# Designing a minibinder against ribosomal protein eL33

The target is large ribosomal subunit protein eL33 from the TACK group, or possibly one domain of it.

Target sequence: MSITVLKGSTGIIINYRRAKHDQKTNEILIKFPGINSEKTAAKLIGKKIIWESPKGKRIKGKIVATHGKKGTLRARMEKGIPGEAIGGQVILY

Starting minibinder: SLEEAVDAMMRAFDRLVNQGYSYAKIFDLFKEVEPTIEREHPELKRMFRNFLKAVEGPKELEEAEEAANQ

Predicted starting complex, target first:
Amino acid sequence: MSITVLKGSTGIIINYRRAKHDQKTNEILIKFPGINSEKTAAKLIGKKIIWESPKGKRIKGKIVATHGKKGTLRARMEKGIPGEAIGGQVILY
Amino acid sequence: SLEEAVDAMMRAFDRLVNQGYSYAKIFDLFKEVEPTIEREHPELKRMFRNFLKAVEGPKELEEAEEAANQ
Repeated sequence: MSITVLKGSTGIIINYRRAKHDQKTNEILIKFPGINSEKTAAKLIGKKIIWESPKGKRIKGKIVATHGKKGTLRARMEKGIPGEAIGGQVILY
Repeated sequence: SLEEAVDAMMRAFDRLVNQGYSYAKIFDLFKEVEPTIEREHPELKRMFRNFLKAVEGPKELEEAEEAANQ
């Protein structure tokens, strides 16, 4: 069975992307179940995601690159997300 | 760490898929360990629940994938 990630699928926010001397709170690393290779993850580049806070705030973003060889994706959000978002969900839309 | 925990669960998921288990069966297996995770690793509780939701997915996802591949 071929794995294809459709609208409504959810991923998990792993961490912020941390540069050696900078941390950008609007760049995050995410993973989706079933996406476990760089080749498969690359198919998601360009897709739009949204994070919703517990209070209903929504921050949109986009998958911009693969990160590593195990299916992790880098996303750029329109605004910095709070630390409470780590371990939370993003939704493909 | 959170990243290590997610990576371990994704590897377990991938191994089960490669063994022929459906997503539904894999969800059931992961659901069985949920109380243990919540008891022994309460700091991972939210992440594990979110992982279960991601594995479960909407049924539309699996059905739509089959239809889209026709």

All structures and effects described here come from computer predictions of the complex, and none has been measured.

## Tyr23Glu + Ala64Phe + Glu65Lys

Q: The starting binder has no reliable placement on the target. What happens with Tyr23Glu in its helix 2 and Ala64Phe + Glu65Lys in helix 3?

A: The combination is predicted to be harmless but no help. The placement stays uncertain, and the starting design remains the current lead.

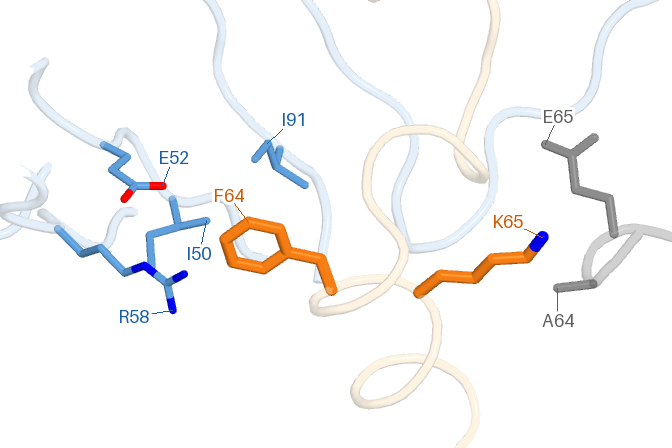
Ala64Phe and Glu65Lys near target Ile50, Glu52, Arg58 and Ile91, with the old binder overlaid on the new pose (old side chains gray, new ones orange, target residues blue). These views use one predicted model apiece and draw its polar contacts as dashes; the text follows the consensus of the predictions, so the two can differ.

## Asp14Ala

Q: Binder Asp14, in helix 1, has no known partner. What does removing its charge with Asp14Ala do?

A: The design underperforms in silico. Neither version docks convincingly, so contacts cannot explain why.

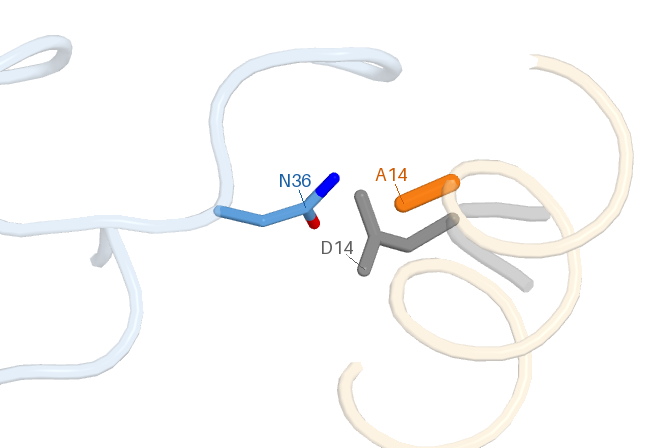
Asp14Ala beside target Asn36.

## Leu2Glu + Met47Ile

Q: How do Leu2Glu in helix 1 and Met47Ile in helix 3 fare, at two binder positions with no established contacts?

A: Predicted binding is about the same. Adding a charge and a branched side chain leaves the docking unresolved, and neither is kept.

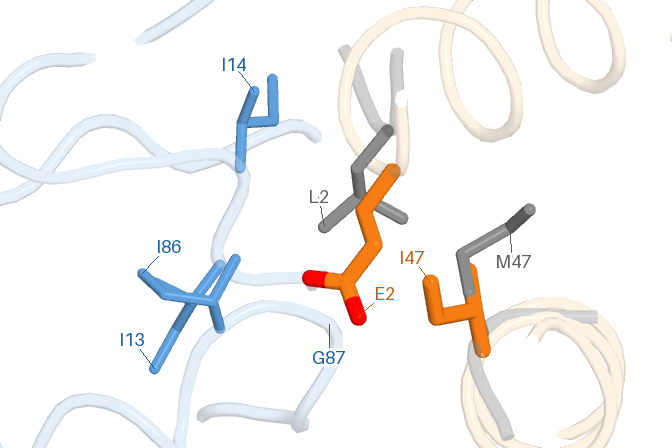
Leu2Glu and Met47Ile with target Ile13, Ile14, Ile86 and Gly87.

## Val6Ser + Met10Gln + Asp14Tyr

Q: Val6Ser + Met10Gln + Asp14Tyr rewrites one face of the binder's helix 1, whose partners are unknown. What follows?

A: This is a poorer predicted binder, still without a dependable pose. Making two hydrophobic positions polar may contribute, but the substitutions cannot be separated.

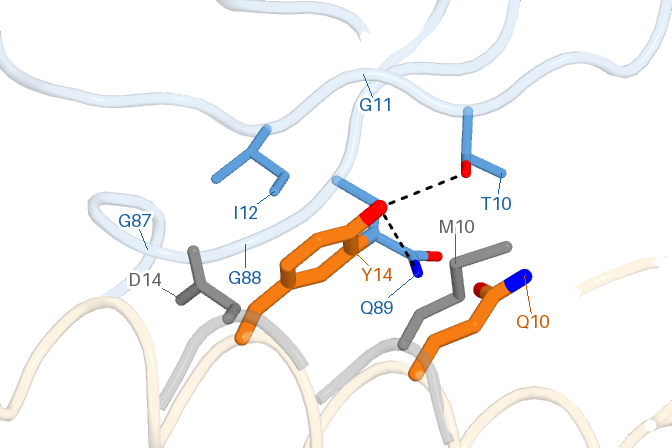
Asp14Tyr and Met10Gln near target Thr10, Ile12 and Gln89, with the old binder overlaid on the new pose.

## Leu2Arg + Met10Asp

Q: What if Leu2Arg + Met10Asp puts charges at two hydrophobic helix 1 positions that lack defined contacts?

A: The pair is expected to reduce affinity and is dropped. With the docking still uncertain, no particular interaction can be blamed.

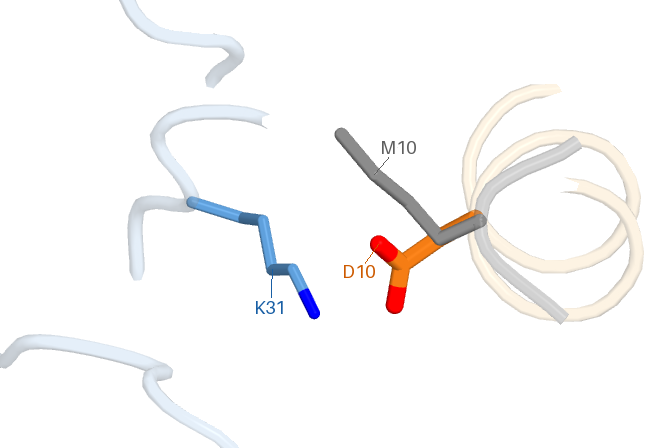
Met10Asp near target Lys31, with the old binder overlaid on the new pose.

## Met10Phe + Leu61Ala

Q: Met10Phe puts an aromatic ring on helix 1, and Leu61Ala trims helix 3. Neither old residue has a clear partner, so what is the effect?

A: The design outperforms the start by a wide margin in silico and becomes the current lead. A well-defined pose appears, with binder Phe10 against the target's Ile12, Lys31 and Pro33, and Ala61 grazing target Thr4. The ring plausibly anchors the binder, since isoleucine, proline and the carbon stem of lysine all offer nonpolar surface. Ala61 may share the credit.

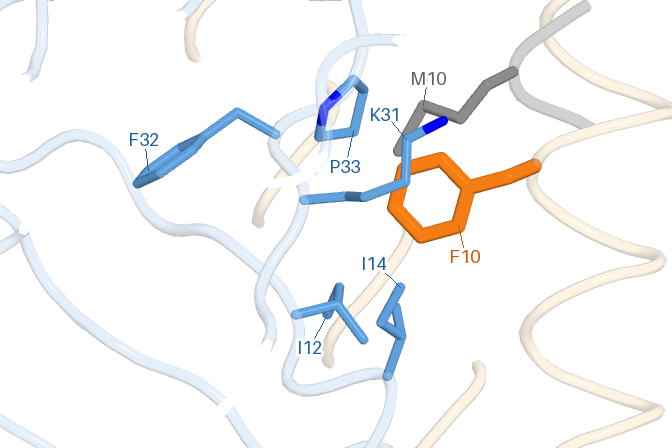
Met10Phe among target Ile12, Ile14, Lys31, Phe32 and Pro33.

## Phe13Leu + Val55Arg

Q: Binder Phe13 in helix 1 and Val55 in helix 3 both rest on the target's loop residue Pro33. What comes of Phe13Leu + Val55Arg?

A: It is predicted to destabilize the complex severely, and the defined pose is lost. A long, charged arginine may fit badly where valine meets the proline ring, though Leu13 could also contribute.

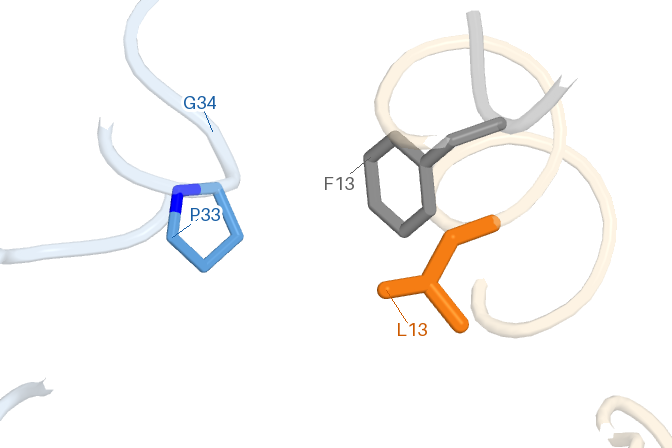
Phe13Leu next to target Pro33 and Gly34.

## Lys53Glu + Pro58Ala

Q: In helix 3, binder Lys53 skims target Thr10 and Gln89, while Pro58 leans on target Pro33. How does Lys53Glu + Pro58Ala compare?

A: It underperforms the current lead in silico. Glu53 only skims the same residues, and Ala58 still meets Pro33. Binder Val6 and Phe10 gain contacts with target Ile12 and Phe32, respectively, while binder Phe51 leaves Pro33. These shifts offer no clear explanation.

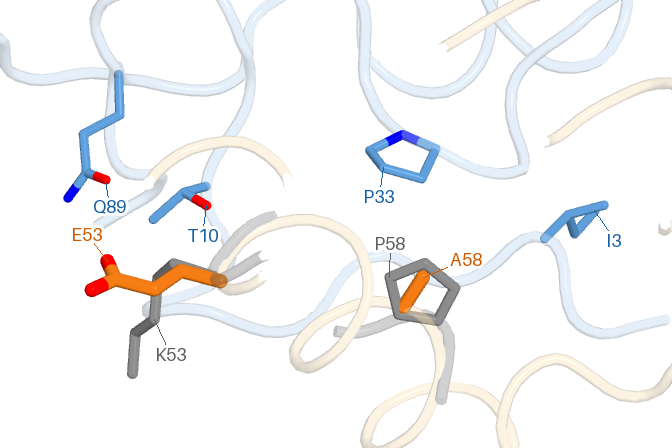
Lys53Glu and Pro58Ala with target Ile3, Thr10, Pro33 and Gln89.

## Phe10Ile + Pro58Phe

Q: Binder Phe10 covers target Ile12, Lys31 and Pro33, and binder Pro58 also meets Pro33. What does Phe10Ile + Pro58Phe do?

A: The result is a far poorer predicted binder with no trustworthy placement. Isoleucine may be too compact to span the patch under Phe10, or a large ring at 58 may crowd the target's loop.

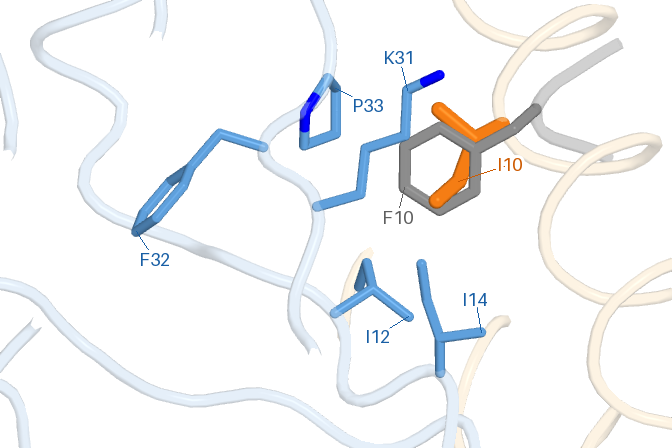
Phe10Ile with target Ile12, Ile14, Lys31, Phe32 and Pro33.

## Met47Arg + Phe51Tyr

Q: Along helix 3, binder Met47 lies against target Gly87, and Phe51 against target Pro33. What is the effect of Met47Arg + Phe51Tyr?

A: The pair is predicted to be very harmful, and the docking becomes uncertain. Both substitutions bring polar groups into nonpolar contacts, where shedding water may be costly.

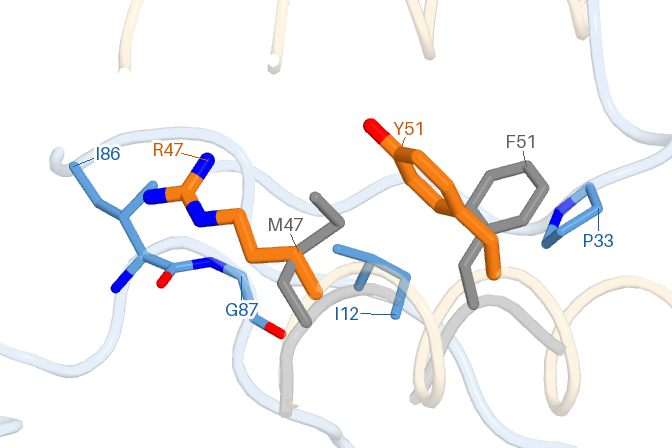
Phe51Tyr and Met47Arg, laid onto the earlier pose, near target Ile12, Pro33, Ile86 and Gly87.

## Phe10Tyr + Asp14Val + Pro58Ala

Q: Binder Phe10 sits on target Ile12, Lys31 and Pro33, Asp14 brushes target Lys31 and Asn36, and Pro58 meets Pro33. How does Phe10Tyr + Asp14Val + Pro58Ala fare?

A: Predicted affinity falls sharply, and no reliable pose remains. Ala58 has already appeared in a design that stays docked, so suspicion falls on the added hydroxyl at 10 or the lost acid at 14.

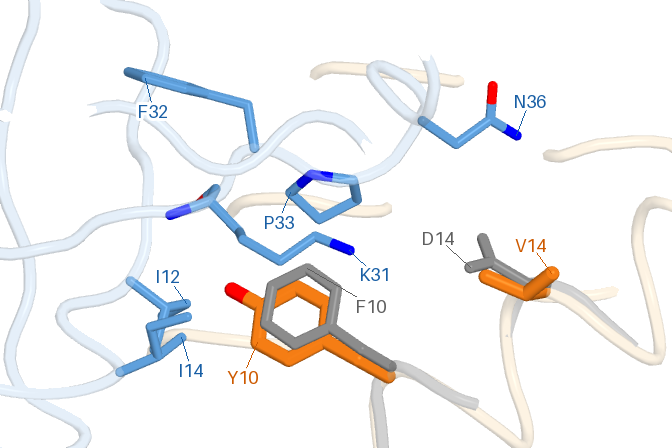
Phe10Tyr and Asp14Val, laid onto the earlier pose, near target Ile12, Lys31, Pro33 and Asn36.

## Phe13Leu + Lys53Arg

Q: Binder Phe13 contacts target Pro33, and Lys53 lightly touches target Thr10 and Gln89. What happens with Phe13Leu + Lys53Arg?

A: The design is expected to reduce affinity. Both new residues keep the old partners, while binder Val6 gains target Ile12 and Phe51 loses Pro33, leaving the cause unclear. Because this design stays docked with Leu13, Val55Arg looks the likelier cause of the earlier lost pose.

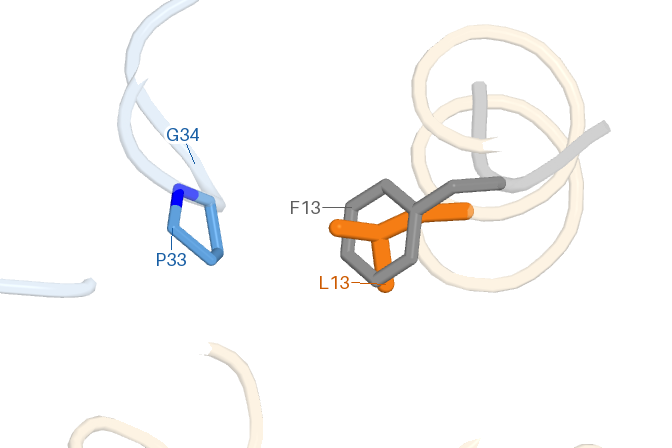
Phe13Leu beside target Pro33 and Gly34.

## Ala61Asn

Q: Binder Ala61, in helix 3, just reaches Thr4 in the target's N-terminal loop. What does Ala61Asn change?

A: This substitution is predicted to be harmful. Asn61 grazes target Lys7 instead. Binder Pro58 picks up target Gly8 and Ser9, Val6 gains Ile12, and Phe51 leaves Pro33. Asparagine suits helices less well than alanine and may nudge this end of the binder out of position.

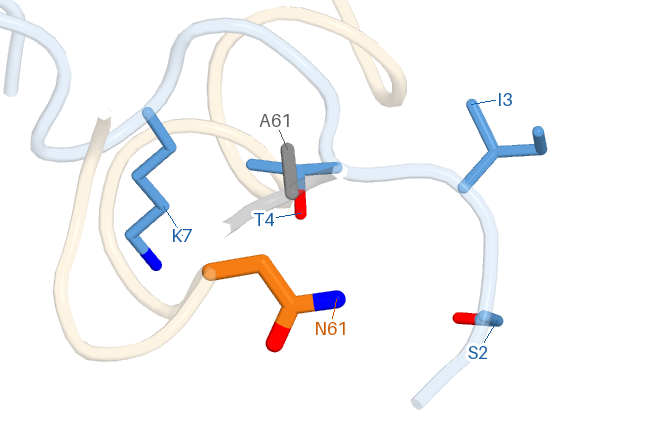
Ala61Asn near target Ser2, Ile3, Thr4 and Lys7, with the old binder overlaid on the new pose.

## Leu2Trp + Glu3Leu

Q: At the start of helix 1, binder Leu2 rests on target Ile86, and Glu3 hydrogen-bonds to target Asn15. What does Leu2Trp + Glu3Leu bring?

A: It underperforms badly in silico. Trp2 lies on target Gly87 and Leu3 on target Ile14, which binder Val6 no longer reaches. The hydrogen bond is gone too, and the bulky tryptophan may disturb how the helix sits.

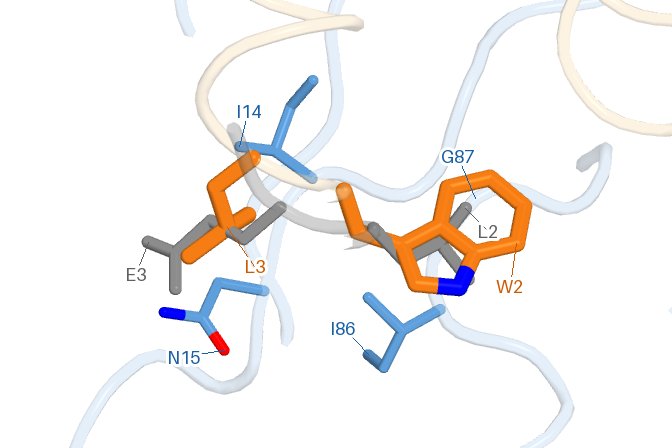
Leu2Trp and Glu3Leu with target Ile14, Asn15, Ile86 and Gly87.

## Phe13Glu

Q: Binder Phe13 lies against target Pro33. What happens when Phe13Glu replaces the ring with an acid?

A: This is a better predicted binder, and it becomes the current lead. Glu13 keeps the Pro33 contact and hydrogen-bonds to the backbone of target Gly34. Binder Tyr23 also bonds to that backbone, and Phe10 gains target Ile14.

Glutamate probably suits this spot because its stem can touch proline while its tip accepts a hydrogen bond, which neither phenylalanine nor leucine can do. Binder Phe51 leaves Pro33 here too, so that loss alone is unlikely to explain the earlier setbacks.

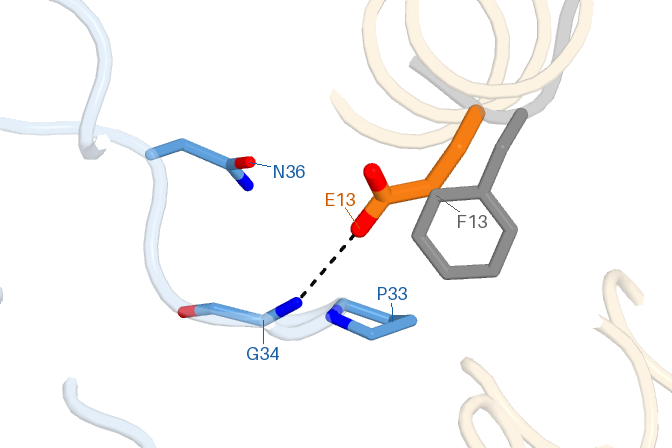
Phe13Glu with target Pro33, Gly34 and Asn36.

## Lys53Glu + Pro58Ala + Glu62Gln

Q: In the current lead, binder Lys53 brushes target Thr10 and Gln89, Pro58 contacts target Ile3, Pro33 and Gly34, and Glu62 grazes Ile3. What comes of Lys53Glu + Pro58Ala + Glu62Gln?

A: The trio is predicted to stabilize the complex and is carried forward. Glu53 settles against Thr10 and hydrogen-bonds to Gln89. Ala58 keeps only Pro33, and Gln62 still grazes Ile3. Binder Asn50 also bonds to Gln89, and Ala61 meets target Leu6.

Removing a proline may let helix 3 lie more regularly along the target. Yet Lys53Glu + Pro58Ala underperforms in the earlier design, so the benefit seems to depend on Glu13, Gln62 or both.

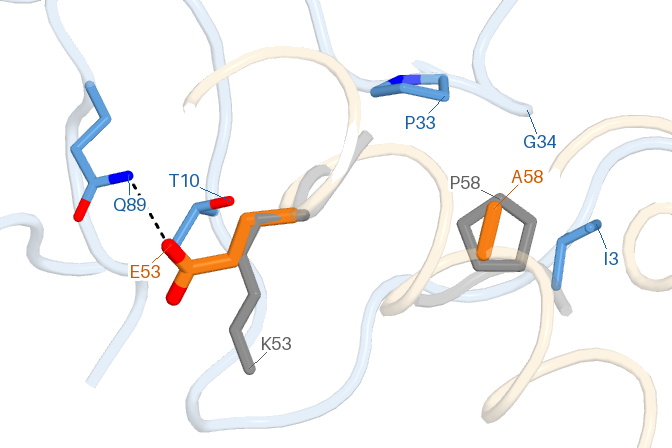
Pro58Ala and Lys53Glu with target Ile3, Thr10, Pro33, Gly34 and Gln89.

## Glu3Gln + Glu65Leu

Q: Binder Glu3 hydrogen-bonds to target Asn15 and touches Ile86, while Glu65, late in helix 3, has no steady partner. How does Glu3Gln + Glu65Leu do?

A: The pair is expected to enhance affinity, giving a new current lead. Gln3 keeps Ile86 but gives up the hydrogen bond, which is evidently dispensable here. Leu65 reaches target Ile3. That hydrophobic pairing is a plausible source of the gain, although neither substitution is tested alone.

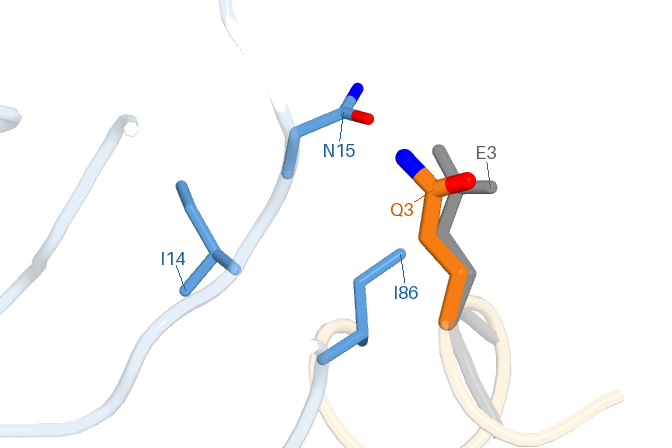
Glu3Gln near target Ile14, Asn15 and Ile86.

## Arg46Lys + Ala58Asp

Q: In helix 3, binder Arg46 lies against target Pro54, and Ala58 against target Pro33. What does Arg46Lys + Ala58Asp do?

A: It is predicted to destabilize the complex greatly, and the pose becomes unreliable. Lysine preserves the charge at 46, so the likelier problem is an aspartate pressed against nonpolar Pro33. Neither substitution is kept.

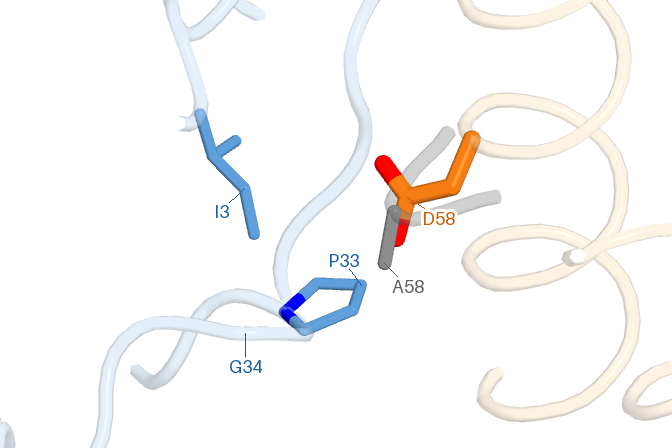
Ala58Asp beside target Ile3, Pro33 and Gly34.

## The overall best design

The best design carries Glu3Gln + Met10Phe + Phe13Glu + Lys53Glu + Pro58Ala + Leu61Ala + Glu62Gln + Glu65Leu. It far outperforms the start in silico, and its interface is predicted with confidence.

Final sequence: SLQEAVDAMFRAEDRLVNQGYSYAKIFDLFKEVEPTIEREHPELKRMFRNFLEAVEGAKEAQEALEAANQ

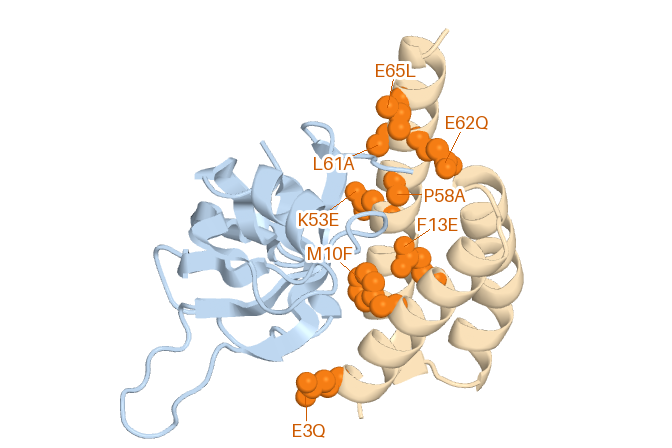
The whole final complex, with the target pale blue, the binder pale orange and side chains that differ from the start as orange spheres.

## What this target wants from a binder

The predictions favor nonpolar cover for the target's Ile12, Ile14 and Pro33. Phenylalanine at binder position 10 spans all three, supported by Val6 on Ile14 and by small residues at 54, 55 and 58 around Pro33. Toward the ends of the interface, binder Leu2 and Gln3 cover target Ile86, Met47 meets target Gly87, and Ala61, Gln62 and Leu65 gather around target Ile3.

Polar groups are favored where they find a hydrogen-bond partner. Binder Glu13 and Tyr23 engage the backbone of target Gly34, Asn50 the backbone of Gly87, and Glu53 the target's Gln89, although Glu53 appears in an improved design only alongside other changes.

The predictions argue against asparagine at 61. More tentatively, because the evidence comes from combined substitutions, they disfavor replacing Phe10, adding charge at 47, 55 or 58, and putting large rings at 2 or 58.